# Variants of a minibinder against a DUF4288 protein

The target is a DUF4288 domain-containing protein from Streptomycetaceae.

Target sequence: MAAADVADEKSWYAVRCVFRWDAWEGAPYEERLTLWQAVSMDQAIARAEGEARTYARENGHRYLELAQCYHLATGGRPDDGDEVFSLLRDSSLDEEAYLDRHFDTGREHQGVTTEG

Starting binder sequence: MSFYEPEVSNEELVEILKEAGIKKYALAVVIIEDGEAYVEVYESDSAEELRSLAEEILEEYARKGIYAEAYVYDENEKLKATLQLSLSLYKQLQ

Modelled complex:
Amino acid sequence: MAAADVADEKSWYAVRCVFRWDAWEGAPYEERLTLWQAVSMDQAIARAEGEARTYARENGHRYLELAQCYHLATGGRPDDGDEVFSLLRDSSLDEEAYLDRHFDTGREHQGVTTEG
Amino acid sequence: MSFYEPEVSNEELVEILKEAGIKKYALAVVIIEDGEAYVEVYESDSAEELRSLAEEILEEYARKGIYAEAYVYDENEKLKATLQLSLSLYKQLQ
């Protein structure tokens, strides 16, 4: 009885944490996605934030205190082909405008995030 | 999804929290149904309780075929967490 509960109590979660690298030129932002086996979203976030604070401290970067948690469908450890992140965005932009807004390498790869 | 794709911004959620008079942690659950967006608000002294409640609520809506997302704000109305089921899990629960 207890053994079956242990086997079924945990799920997999992806957690995205956001950081600012203040000491680097341009002070870029980092979005860092980590995977956690946990009994709840609350536990996954708590563990991911603990790791985020350690990561930030060790590298001299600043964790921005935002954790985005995604409860994954996988029943076991993630393996080849398993989904670890999926995002749907509502948008009226056409394809090129959408990619320019969210993914175009010219804007993201330049490291400039300041709004005029 | 409908051909209307309403969007609820962080600024709109904050305005809803201000109107409700929330002075502690708050959970906003945004529900999309029939092209309309609805917001349910919960409050607690504990962000951990709200994150656990959010998970239950998201799963309950998923079982009904209703898509939802959850947002947790601190006492200063700053966003602290977002919680979602992966789309694959959402479909799996239906």

All structures and binding effects described here are predicted by computer, not measured in a laboratory.

Round 1. How does binding fare with phenylalanine in place of the binder's Leu58? Prediction: it is impaired. Leu58, in helix 2, only grazes target Met41, and with phenylalanine the binder has no reliable placement on the target. The ring may be too bulky, though so faint a contact explains little. The starting design remains the baseline, the best design so far.

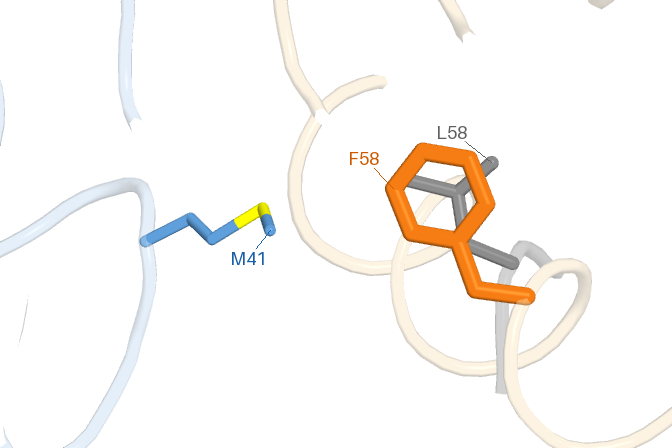
Phenylalanine (orange) in place of binder Leu58 (gray), with target Met41 (blue). Dashes in these pictures mark polar contacts in a single prediction; a bond that most other predictions lack is treated as absent in the text.

Round 2. Imagine the baseline with only tyrosine in place of Glu55. How would its affinity compare? Prediction: it is lower. From helix 2, Glu55 hydrogen-bonds to target Tyr13, His71 and the backbone of Met41, while resting against Ser40 and Met41. The tyrosine variant's docking is uncertain, probably because a large neutral ring cannot reproduce the carboxylate's network. Glu55 stays.

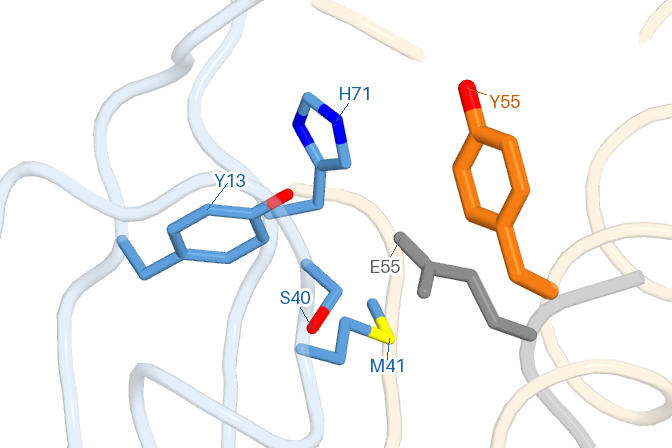
Tyrosine in place of binder Glu55, with target Tyr13, Ser40, Met41 and His71.

Round 3. In brief, what is the effect of alanine in place of the binder's Leu85? Prediction: strongly negative. Leu85 sits in strand 4 and leans against target His71. Alanine's methyl group is presumably too short to fill that space, and no dependable complex emerges. The swap is dropped.

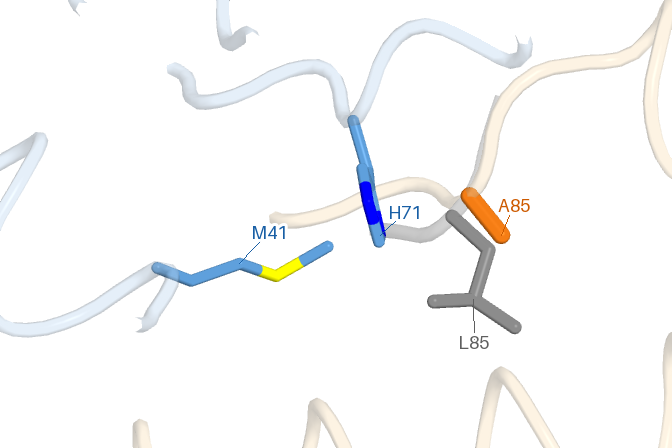
Alanine in place of binder Leu85, with target Met41 and His71.

Round 4. Which binds more strongly, the baseline or a variant with proline in place of Leu89? Prediction: the baseline, by far. Leu89, in helix 3, covers target His71, Leu72 and Ala73. With proline, the binder's position is unresolved. Proline lacks both leucine's reach and a backbone NH, so it may cost packing and distort the helix.

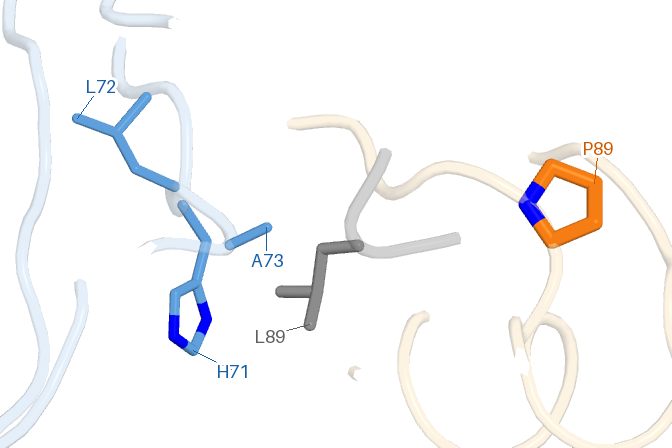
Proline in place of binder Leu89, overlaid on the earlier pose, with target His71, Leu72 and Ala73.

Round 5. Does serine in place of the binder's Glu48 strengthen or weaken binding? Prediction: it strengthens it. Glu48, in helix 2, lies against target Asp42, putting negative charges side by side. Serine hydrogen-bonds to that aspartate instead, and likely relieves the repulsion. The Ser48 design becomes the baseline.

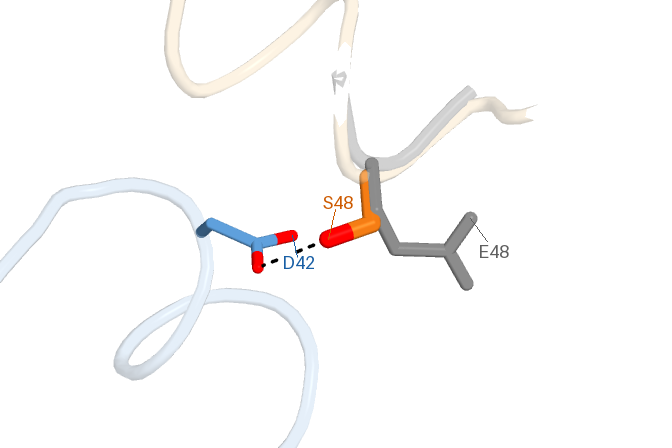
Serine in place of binder Glu48, with target Asp42.

Round 6. With lysine in place of Ser48, does the binder hold on more or less avidly? Prediction: apparently neither. Lysine trades serine's hydrogen bond for packing and a salt bridge with target Asp42. Since neutral and positive residues do about equally well, removing the negative charge seems to be what matters here. Ser48 stays.

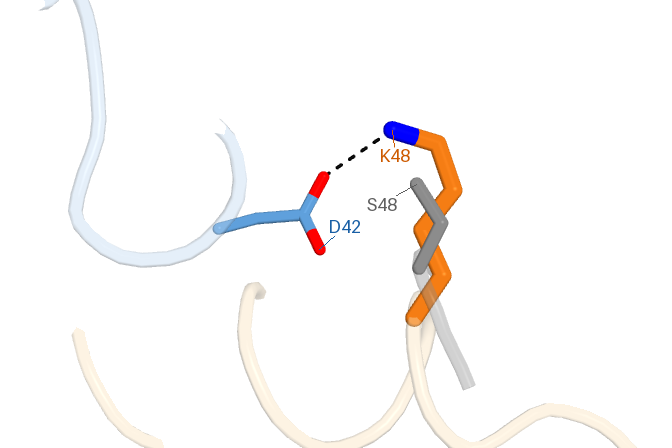
Lysine in place of binder Ser48, with target Asp42.

Round 7. What happens to binding with glutamate in place of the binder's Gln84? Prediction: it is severely impaired. Gln84, in strand 4, pairs its backbone with target Cys69 and His71 and touches Tyr70. Glutamate could in principle make the same backbone bonds, yet the variant has no convincing fit. The cost of partly burying a charge is a plausible cause. The baseline stands.

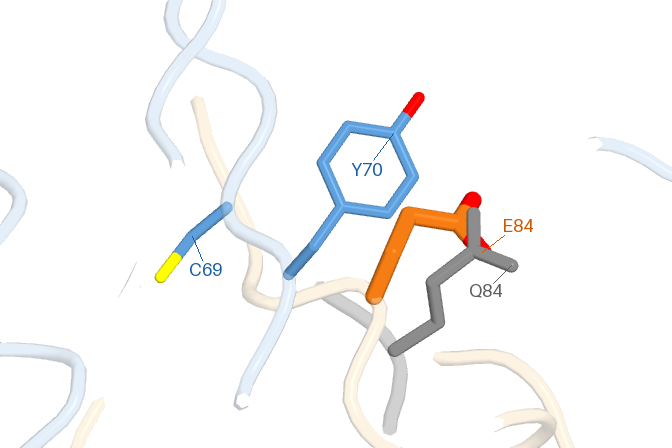
Glutamate in place of binder Gln84, overlaid on the earlier pose, with target Cys69 and Tyr70.

Round 8. Suppose the baseline has methionine in place of Ala81. How would its affinity compare? Prediction: it is much lower. Ala81, in strand 4, just brushes target Leu66 and Ala67, but its neighbors Lys80 and Thr82 bond to the target's backbone. Methionine leaves the docking in doubt, perhaps because its longer side chain crowds the paired strands. Ala81 stays.

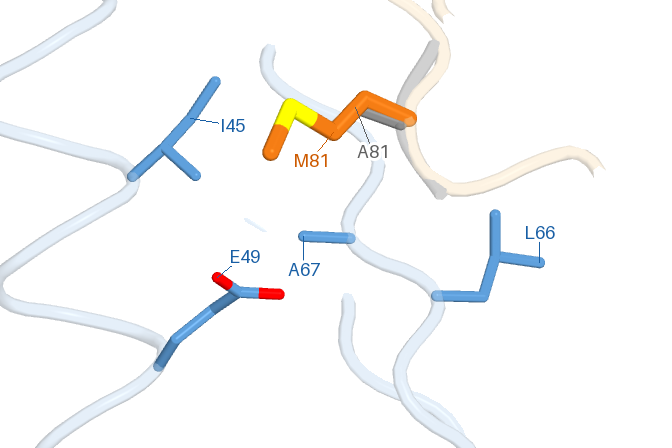
Methionine in place of binder Ala81, with target Ile45, Glu49, Leu66 and Ala67.

Round 9. In short, what effect does histidine in place of the binder's Ser86 have? Prediction: strongly negative. Ser86, in the loop after strand 4, hydrogen-bonds to the backbone of target His71 and touches Leu72. Histidine keeps the backbone pairing and the Leu72 contact, reaches target Tyr70 and Ala73, and hydrogen-bonds to Glu83. Elsewhere, however, binder Glu55 and Ser88 lose their respective hydrogen bonds to target His71 and Glu83, and binder Leu87 leaves target Leu88. The ring seems to gain contacts at its neighbors' expense, and the swap is dropped.

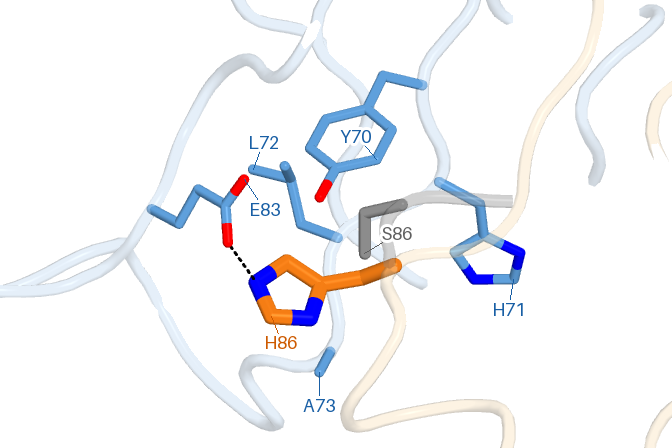
Histidine in place of binder Ser86, with target Tyr70, His71, Leu72, Ala73 and Glu83.

Round 10. Which binds more strongly, the baseline or a variant with tryptophan in place of Thr82? Prediction: they look equivalent. Either residue in this strand 4 position pairs with the backbone of target Ala67 and Cys69 and lies against Gln68. Threonine's hydrogen bond to Gln68 disappears, but binder Gln84 supplies one. Binder Ser86 also gains contact with target Tyr70, while binder Leu89 loses target Leu72. These changes appear to cancel, and Thr82 stays.

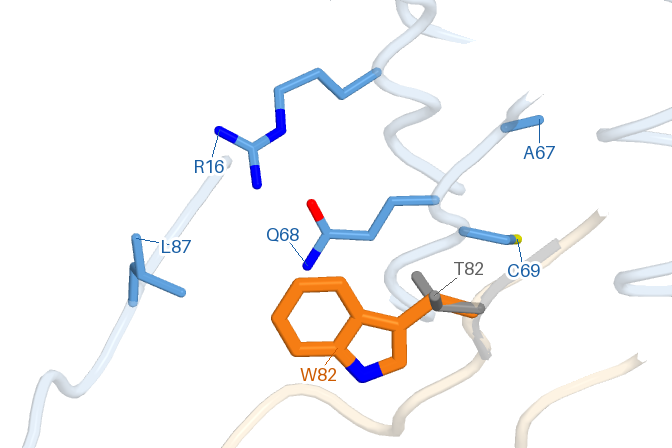
Tryptophan in place of binder Thr82, with target Arg16, Ala67, Gln68, Cys69 and Leu87.

Round 11. Does glutamine in place of the binder's Leu83 strengthen or weaken binding? Prediction: it stays about the same. Leu83, in strand 4, nestles against target Met41 and Ile45, and glutamine does likewise. Its methylene groups may offer enough nonpolar surface despite the polar tip. The baseline keeps leucine.

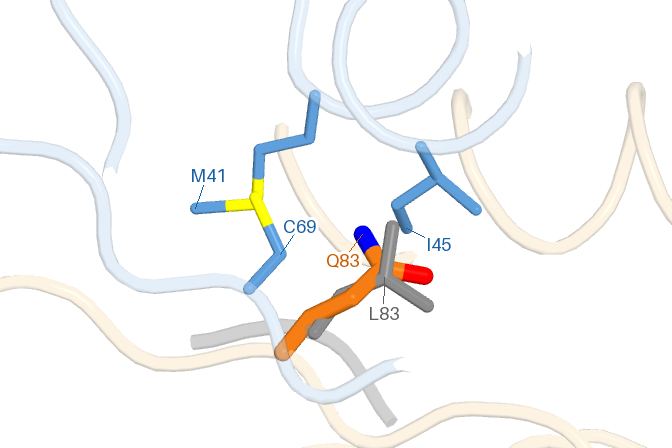
Glutamine in place of binder Leu83, with target Met41, Ile45 and Cys69.

Round 12. With phenylalanine in place of Ser86, does the binder bind more or less avidly? Prediction: far less avidly. Serine holds this loop against the backbone of target His71, whereas phenylalanine gives no trustworthy bound arrangement. Together with histidine, this suggests that a ring is too large here, though the missing hydroxyl may also matter. Ser86 stays.

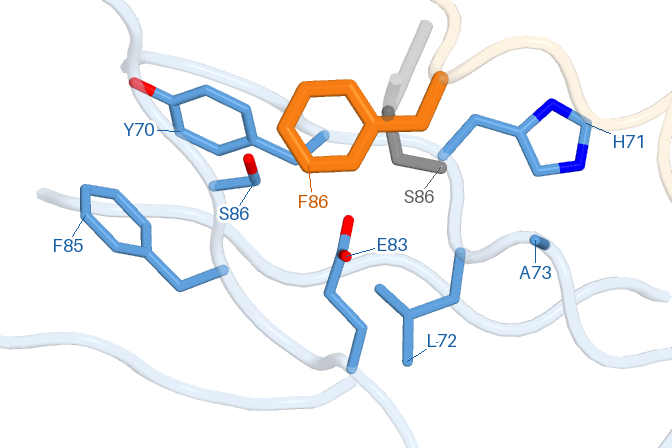
Phenylalanine in place of binder Ser86, with target residues including Tyr70, His71, Leu72, Ala73 and Glu83.

Round 13. How does binding fare with glutamate in place of the binder's Leu85? Prediction: it is badly impaired. Leucine's nonpolar contact with target His71 gives way to a complex that cannot be modelled reliably. With both a small residue and a charged one faring poorly, this strand position appears to need hydrophobic bulk. Leu85 stays.

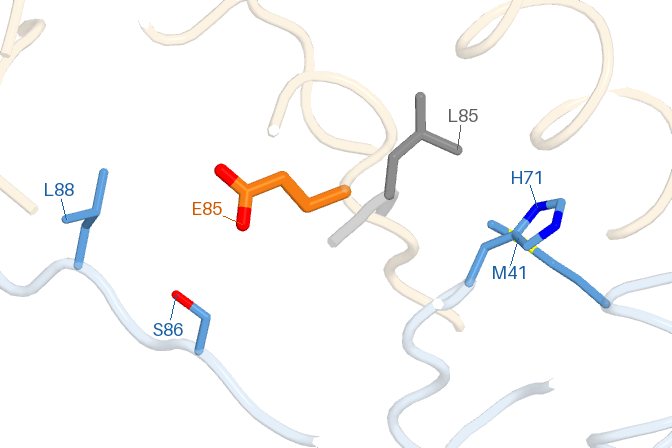
Glutamate in place of binder Leu85, overlaid on the earlier pose, with target Met41, His71, Ser86 and Leu88.

Round 14. Picture the baseline with glycine in place of Ala54. How would its affinity compare? Prediction: it is higher. Neither residue makes lasting contact with the target from this spot in helix 2, and binder Leu83 loses touch with target Ile45. The contacts do not explain the gain, and glycine usually destabilizes helices. Gly54 joins Ser48 in the baseline.

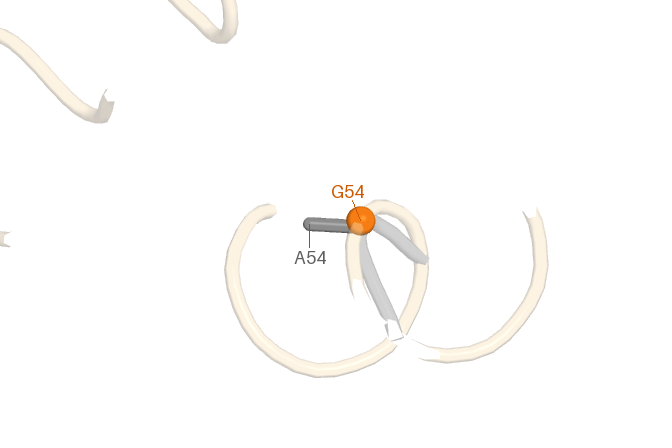
Glycine in place of binder Ala54, with no target residue close enough to draw.

Round 15. Briefly, what is the effect of glutamate in place of the binder's Ser88? Prediction: strongly negative. Ser88, in helix 3, hydrogen-bonds to target Glu83. Glutamate finds no stable partner, and the binder shifts: its Glu55 loses target Ser40, and its Ser86 and Leu89 lose target Leu72. Repulsion from Glu83 is a likely trigger. The swap is dropped.

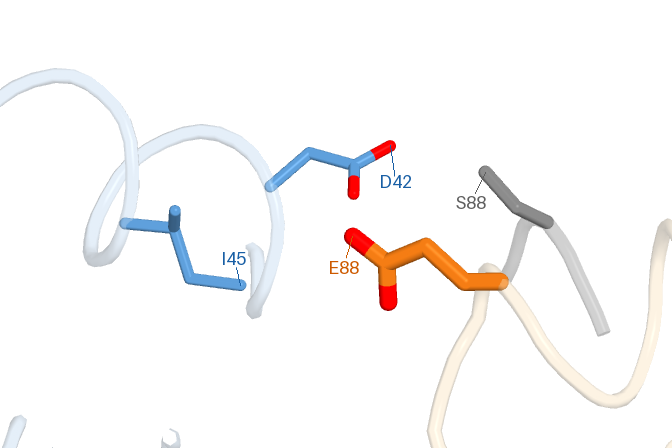
Glutamate in place of binder Ser88, with the old binder overlaid on the new pose and target Asp42 and Ile45 shown.

Round 16. Which binds more strongly, the baseline or a variant with leucine in place of Glu59? Prediction: the variant appears stronger. Glu59, in helix 2, only skims target His71, and leucine has no persistent target contact, so the interface offers no clear explanation. Leucine may help by steadying the helix. The swap is kept.

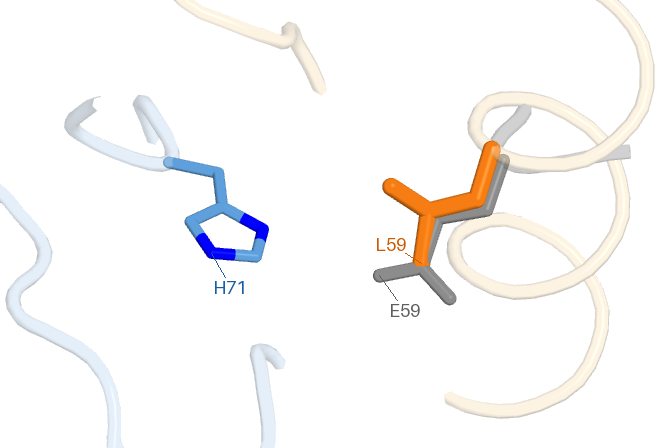
Leucine in place of binder Glu59, with target His71.

The best design overall has serine in place of Glu48, glycine in place of Ala54 and leucine in place of Glu59. It ranks far above the start, and its interface is predicted with confidence.

Final binder sequence: MSFYEPEVSNEELVEILKEAGIKKYALAVVIIEDGEAYVEVYESDSASELRSLGEEILLEYARKGIYAEAYVYDENEKLKATLQLSLSLYKQLQ

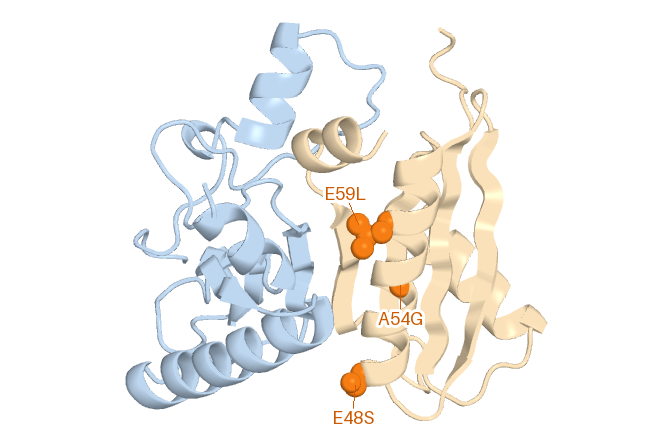
The final complex, with the target pale blue, the binder pale orange and side chains that differ from the start as orange spheres.

So what does this target want? The predictions favor a binder whose backbone, at Lys80, Thr82, Gln84 and Ser86, pairs with the target strand from Ala67 to His71. Along that stretch of the binder, they favor small alanine at 81, neutral glutamine at 84, hydrophobic leucine at 85 and compact serine at 86. Positions 82 and 83 are more forgiving, accepting tryptophan and glutamine respectively.

The binder's helices complete the modelled interface. Helix 2 does best with Glu55 bonding to target Tyr13, Met41 and His71, and with serine or lysine at 48 facing target Asp42. Binder Arg51, never varied, forms a salt bridge with that same aspartate. Gly54 and Leu59 are favored too, for unclear reasons. In helix 3, Ser88 offers a hydrogen bond to target Glu83, and Leu89 provides nonpolar cover for target His71 and Ala73.

The predictions argue against glutamate at binder positions 48, 84, 85 and 88, extra bulk at 81 and 86, and the aromatic swaps at 55 and 58. They also disfavor trimming Leu85 to alanine or putting proline at 89.